The binder covers a surface of the acetolactate synthase small subunit from a Chloroflexota bacterium formed by a helix, the exposed edge of a β-strand and a segment nearer the C-terminus. Nonpolar side chains lie there among arginines and free backbone groups. The 70-residue minibinder meets this surface with two helices, a short strand and their adjoining loops. All structures and binding effects described here are computed, not measured.

Target sequence: MPGSGQTGRHVIAAIVRDRPGVLNRVASLLRARTFNIESLAVGRSEAPDLSRMTIVLHGDDYGVEQVSKQLYRLIDVLKVQDMTAERSIEHELALIKVRATNANRAEVLKLVELSHGRIVDVAADAVVVEAAGSPDEIVGLVDHLSTYGIKELVRTGSVVMARGSQSIGYEGANR

Starting binder: MVNLIALLLALLIIRQNGIGAGGFSEEEYEELFKKLSEKAEKDDRFPPHYSFHPDNAKEQFAKMYEEYKQ

Structure prediction before any mutation:
Amino acid sequence: MPGSGQTGRHVIAAIVRDRPGVLNRVASLLRARTFNIESLAVGRSEAPDLSRMTIVLHGDDYGVEQVSKQLYRLIDVLKVQDMTAERSIEHELALIKVRATNANRAEVLKLVELSHGRIVDVAADAVVVEAAGSPDEIVGLVDHLSTYGIKELVRTGSVVMARGSQSIGYEGANR
Amino acid sequence: MVNLIALLLALLIIRQNGIGAGGFSEEEYEELFKKLSEKAEKDDRFPPHYSFHPDNAKEQFAKMYEEYKQ
């Protein structure tokens, strides 16, 4: 049946209280599992003293469900939600330094424009492209730019939120 | 000083994706992770913002780890 035993990509959002040790305990729990962790992003949430964490990992549905339940049990972890099947927005930022000569610069700029990227720096033999979008959109742009030569690539990894008016619920939010 | 949580998370990403970080054996990884985890558990400082991706995690870890060793 679908999802049973099949390894797949999961995007998990977690809300944690900003206290010493909380992220250490999350990291330790993740270490104990065999997931490939595609990315990890942590930043301050809209609520004071809370942080939002986005974990993108590859594992089977059962294993991810189990680790999600275990994360919920940790002190200072207020909410864990697997966003994979949700209608969501998953975006990351990338900075891509690409080789650009007098001969190819116009092509590079056109490609970046068509991909909704931005030129944020211009040098004699390179340009820096900023792009925000889904991981697939970022990978697609990097693949197209690779024919000109990628000199440097930095990716943040994803952040995620549900589409529409709904927000991730946690103890303070549901009073 | 190097933020211990940032270093630990970078190490986690590298290890869990099979990316070599200076050729750490399984034993060396376990020892380093435990050492960093013990220190991080005692650290009062709150980490503000971190993001890690396998495409750049190796370089990020290497820079932070060199600073940490000093």
């Amino acid at each position: 049946m679908p999802g049973s035993g099949q390894t797949g990509r999961h995007v998990i959002a977690a809300i944690v209280r900003d206290r010493p040790g909380v992220l250490n305990r999350v990291a330790s729990l993740l270490r104990a599992r065999t997931f490939n962790i595609e990315s990890l992003a942590v930043g301050r949430s809209e609520a004071p003293d809370l942080s939002r964490m986005t974990i993108v990992l590859h594992g089977d549905d059962y294993g991810v469900e189990q680790v999600s339940k275990q994360l919920y049990r940790l002190i200072d972890v207020l909410k864990v939600q697997d966003m994979t099947a949700e209608r969501s927005i998953e975006h990351e930022l990338a900075l891509i330094k690409v080789r650009a000569t007098n001969a190819n610069r116009a092509e590079v700029l056109k490609l970046v424009e068509l991909s909704h990227g931005r030129i944020v720096d211009v040098a004699a033999d390179a340009v820096v492209v900023e792009a925000a979008g889904s991981p697939d959109e970022i990978v697609g742009l990097v693949d197209h730019l690779s024919t000109y030569g990628i000199k440097e690539l930095v990716r943040t990894g994803s952040v995620v939120m549900a589409r529409g008016s709904q927000s991730i619920g946690y103890e303070g939010a549901n009073r | 000083m190097v933020n211990l949580i940032a270093l630990l998370l970078a190490l986690l990403i590298i290890r869990q994706n099979g990316i070599g970080a200076g050729g750490f054996s399984e034993e060396e990884y376990e020892e380093l992770f435990k050492k960093l985890s013990e220190k991080a558990e005692k650290d009062d400082r709150f980490p503000p913002h971190y993001s890690f991706h396998p495409d750049n995690a190796k370089e990020q870890f290497a820079k932070m780890y060199e600073e940490y060793k000093q």

Each candidate is made from, and compared with, the incumbent, the best design so far.

## Candidate 1: D44S and S51Q

Incorporating D44S and S51Q is predicted to leave affinity about the same. Binder position 44 only grazes target Pro20 with either residue. Gln51 still rests against target Ala41 and Thr156 but loses the serine's hydrogen bond to the Thr156 backbone, which suggests that bond is dispensable. The starting design remains the incumbent.

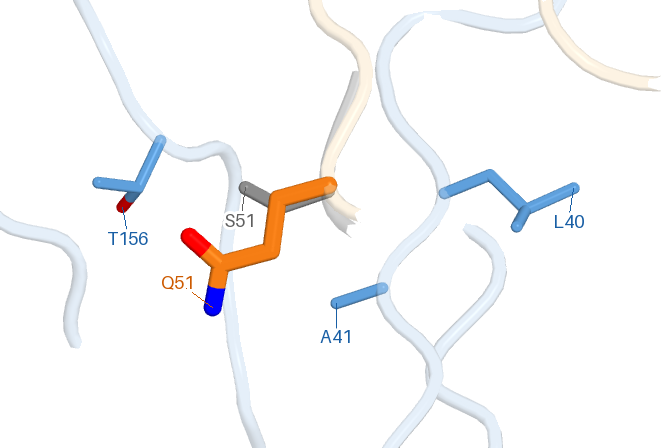
S51Q beside target Leu40, Ala41 and Thr156, with the old side chain gray, the new one orange and target residues blue. Here and below, any dashes link polar atoms that lie close in one sampled model; the text goes by what most predictions agree on, which may be fewer bonds.

## Candidate 2: E41R and P48N

Of the incumbent and the E41R/P48N variant, the better predicted binder is the incumbent. Its Glu41 hydrogen-bonds to target Asn24 and forms a salt bridge with Arg25, whereas its Pro48 makes only glancing contact. The variant cannot be placed reliably. Repulsion between the new arginine and target Arg25 is plausible, though P48N may contribute.

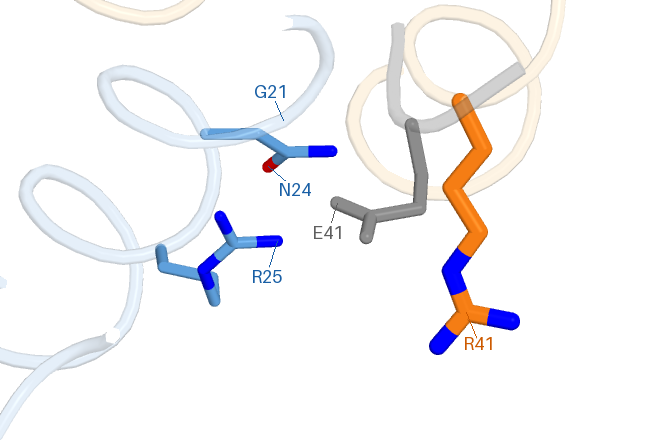
E41R with target Gly21, Asn24 and Arg25.

## Candidate 3: R15M and Q16S

R15M with Q16S probably brings a gain in predicted affinity. Binder Arg15 has no lasting contact, but methionine lies against target Arg31, offering a nonpolar partner in place of a like charge. Ser16 trades the glutamine's hydrogen bonds to the target backbone at Leu30 and Arg33 for one at Ile37. Either change may be responsible, and both are carried forward, although binder Tyr29 loses contact with target Arg31 and binder Ser37 loses a hydrogen bond to Asn24.

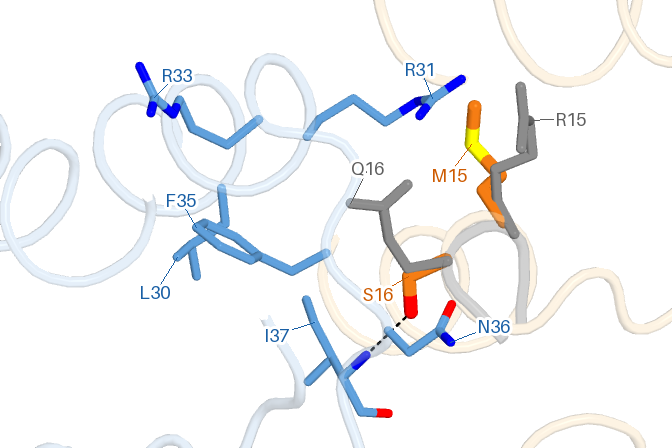
R15M and Q16S with target Leu30, Arg31, Arg33 and Ile37.

## Candidate 4: I13V and P48V

The modelled interaction between the target and the I13V/P48V variant is essentially unaffected. The shorter Val13 contacts target Leu40 instead of Ile37 and Ser39, while Val48 gains a backbone hydrogen bond with target Arg44. These shifts may be minor or may cancel, and neither change is kept.

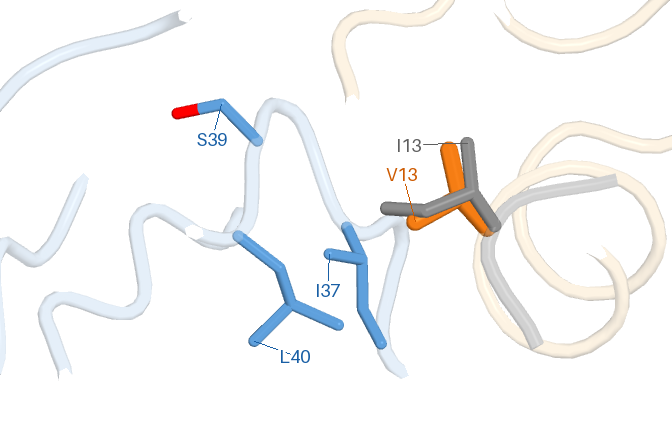
I13V with target Ile37, Ser39 and Leu40.

## Candidate 5: D43V and N56W

Incorporating D43V and N56W is expected to reduce affinity sharply, so both are discarded. Val43 merely brushes target Pro20 and Gly21. Trp56 preserves the asparagine's contact with target Val154 and its hydrogen bond to the Arg155 backbone. Binder Ser51 loses contact with target Ala41, but the contacts do not explain so large a decline.

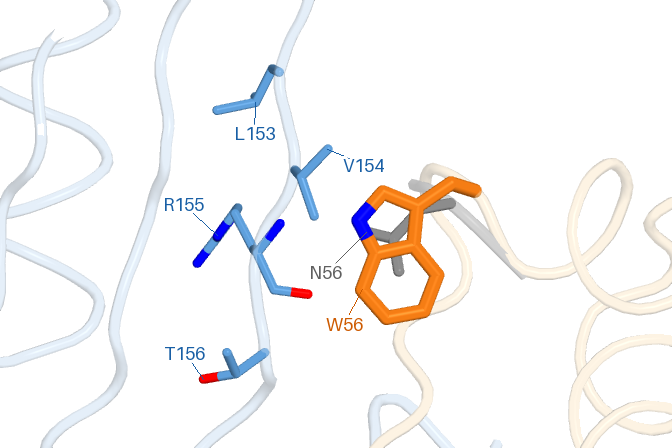
N56W with target Leu153, Val154, Arg155 and Thr156.

## Candidate 6: L12D and N17D

Between the incumbent and the L12D/N17D variant, the predictions favor the incumbent by a wide margin. Binder Leu12 nestles among target Ala27, Leu30, Arg31 and Ile37, and binder Asn17 hydrogen-bonds to the Ile37 backbone. The variant has no dependable binding geometry. Burying a carboxylate in a largely nonpolar site is probably costly, and aspartate also lacks asparagine's side-chain hydrogen-bond donor.

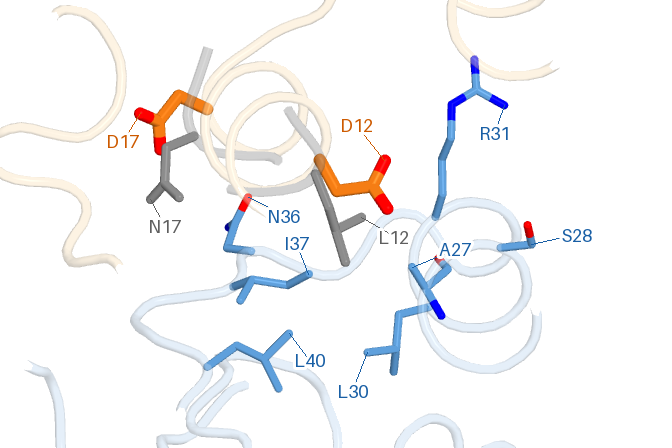
L12D and N17D with target Ala27, Leu30, Arg31 and Ile37.

## Candidate 7: L8Q

The likely reading of L8Q is a loss in predicted affinity. Binder Leu8 lies against Asn24 and Ala27 on the target helix, and glutamine replaces this packing with a hydrogen bond to Asn24. Because the change stands alone, it suggests that nonpolar coverage is worth more here than a polar bond that water could equally supply. Leucine stays.

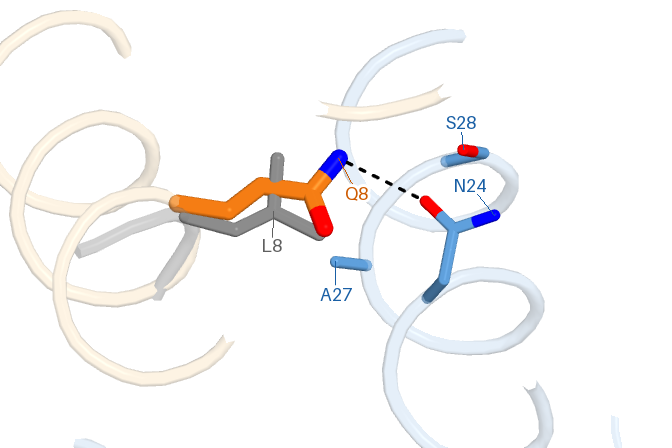
L8Q with target Asn24, Ala27 and Ser28.

## Candidate 8: P54A

The computed interaction between the target and the P54A variant benefits. Proline, just beyond the binder's strand, touches target Glu38 but has no backbone NH to donate. Alanine keeps the contact and adds a backbone hydrogen bond with Glu38, apparently extending the pairing of the two strands. Neighboring binder His53 also settles against target Glu38 and Ser39. This candidate becomes the incumbent.

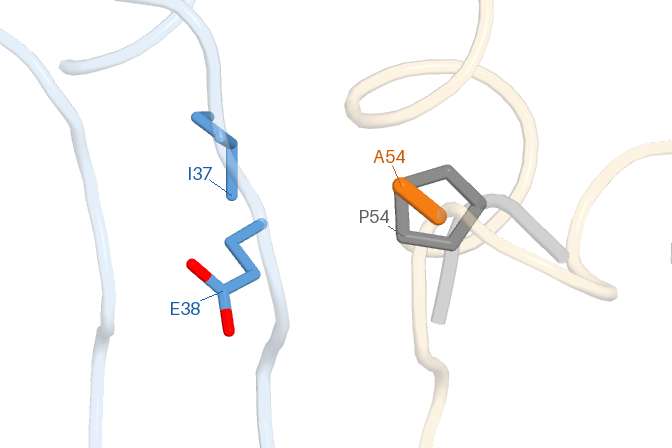
P54A with target Ile37 and Glu38.

## Candidate 9: S16Y

Incorporating S16Y is predicted to reduce affinity. Binder Ser16 touches target Ile37 and hydrogen-bonds to its backbone, whereas tyrosine loses both interactions and lies against target Arg31 and Thr34. The ring seems too large to occupy the serine's place beside the strand, and serine is retained.

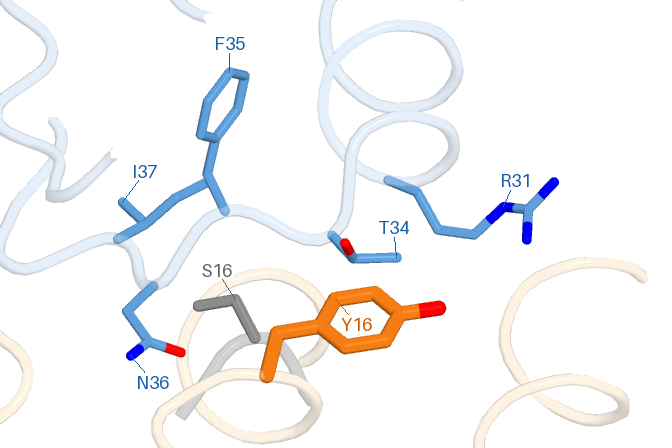
S16Y with target Arg31, Thr34 and Ile37.

## Candidate 10: S16A and N56G

Of the incumbent and the S16A/N56G variant, the incumbent is expected to bind better. Ala16 still touches target Ile37 but, lacking a hydroxyl, loses the hydrogen bond. Gly56 gives up the interactions with target Val154 and Arg155 and only skims Leu153. Either loss could account for the result.

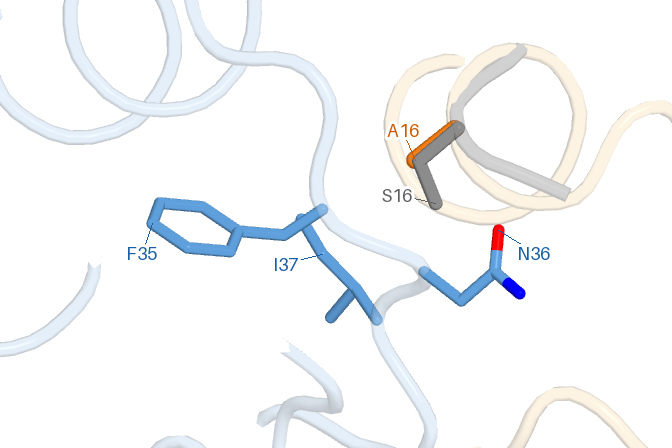
S16A with target Phe35, Asn36 and Ile37.

## Candidate 11: D44P and P47I

D44P with P47I probably yields a gain in predicted affinity. Neither new residue does much directly: Pro44 has less contact with target Pro20 than the aspartate, and Ile47 just reaches target Leu23, where proline has no consistent partner. However, binder Pro48 now forms a backbone hydrogen bond with target Gly43 and rests on Arg44, and binder Ser16 gains contact with Asn36. Relocating a proline may shape the loop to fit better. Both changes join the incumbent.

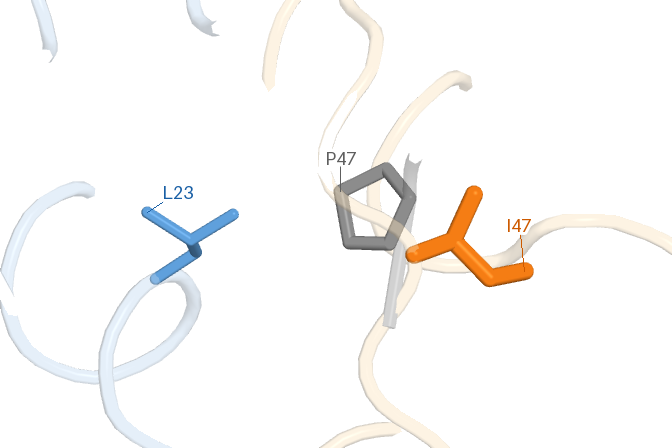
P47I with target Leu23.

## Candidate 12: E31K and F46P

The modelled interaction between the target and the E31K/F46P variant suffers. Binder position 31 stays clear of the target with either charge. Binder Phe46 contacts target Asp18, Arg19, Val22, Leu23 and Ser51, all of which proline abandons. Binder Ile47 partly fills in, but Pro48 loses its hold on target Gly43 and Arg44. Removal of the aromatic anchor is the likelier cause, and the incumbent stands.

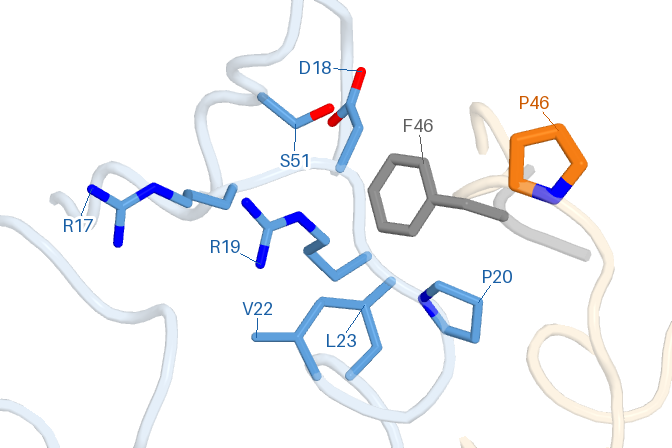
F46P with target Asp18, Arg19, Val22, Leu23 and Ser51.

## Candidate 13: H49V and F52I

Incorporating H49V and F52I is expected to lower affinity, and neither is adopted. Binder position 49 only grazes target Val42 before and after, and Ile52 keeps the phenylalanine's backbone hydrogen bond with target Leu40. The contacts offer no explanation.

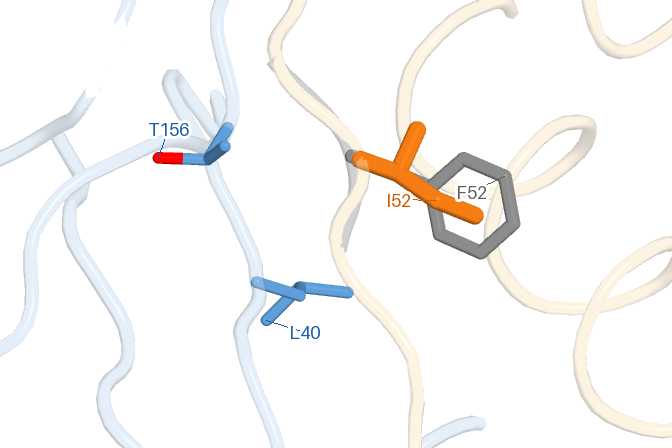
F52I with target Leu40 and Thr156.

## Candidate 14: S16D and P48Y

Of the incumbent and the S16D/P48Y variant, the incumbent is by far the better predicted binder. Asp16 gains a salt bridge with target Arg31 but loses the hydrogen bond to the Ile37 backbone. Tyr48 loses the backbone bond with target Gly43, and nearby binder Phe46 loses contact with Val22 and Leu23. The new charge pair seems unable to offset these disturbances at two separate sites.

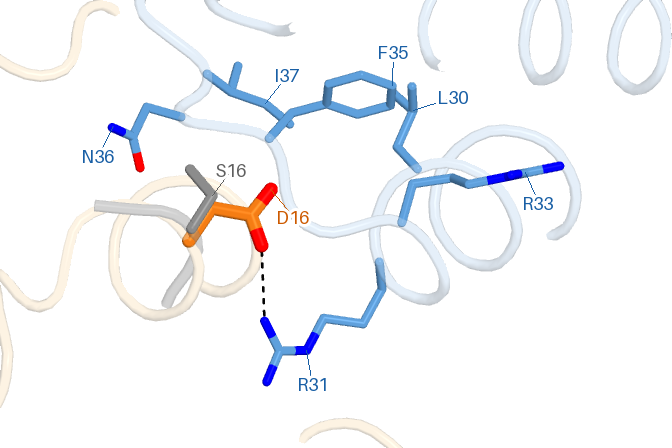
S16D with target Arg31, Asn36 and Ile37.

## Candidate 15: E31K and F52I

E31K with F52I probably makes no real difference to predicted affinity, and the incumbent remains. Lys31 makes no lasting contact, while Ile52 preserves the bond with target Leu40, as expected for an interaction between backbones. Their joint neutrality points to F46P and H49V as the likely causes of the declines in candidates 12 and 13.

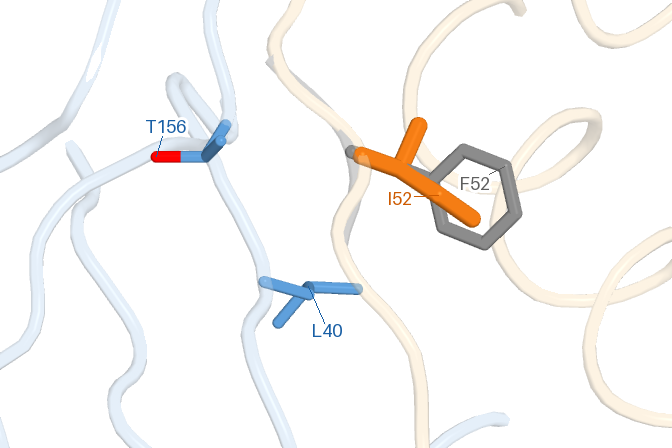
F52I beside target Leu40 and Thr156.

## The resulting design

The best design overall is candidate 11, carrying R15M, Q16S, D44P, P47I and P54A. Its interface is modelled with confidence, and it is predicted to bind far better than the starting design.

Final binder: MVNLIALLLALLIIMSNGIGAGGFSEEEYEELFKKLSEKAEKDPRFIPHYSFHADNAKEQFAKMYEEYKQ

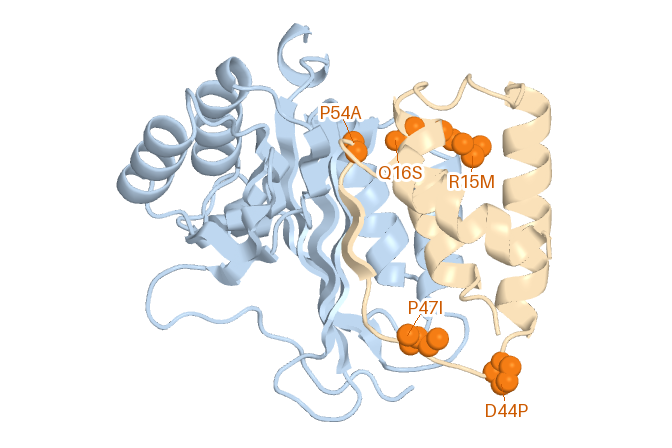
The final complex, with the target pale blue, the binder pale orange and side chains that differ from the start as orange spheres.

## What the target asks of a binder

Against the target helix, the predictions favor nonpolar side chains: leucine at binder positions 8 and 12, methionine at 15 beside target Arg31, and phenylalanine at 46 near Val22 and Leu23. Binder Glu30 and Glu41 complement target Arg31 and Arg25, and binder Asp55 pairs with Arg155.

Along the target strand, they favor satisfying the exposed backbone. A small hydroxyl side chain at binder position 16 and asparagine at 17 bond to target Ile37, while the binder backbone at 48, 50, 52 and 54 pairs with target Gly43, Val42, Leu40 and Glu38. Position 54 therefore suits a residue with a free NH, whereas proline at 44 and isoleucine at 47 appear helpful together.

The predictions disfavor glutamine at binder position 8, tyrosine at 16 and proline at 54. Evidence from paired changes also argues, less firmly, against aspartate at 12, 16 or 17, arginine at 41, and replacing Phe46, His49 or Asn56.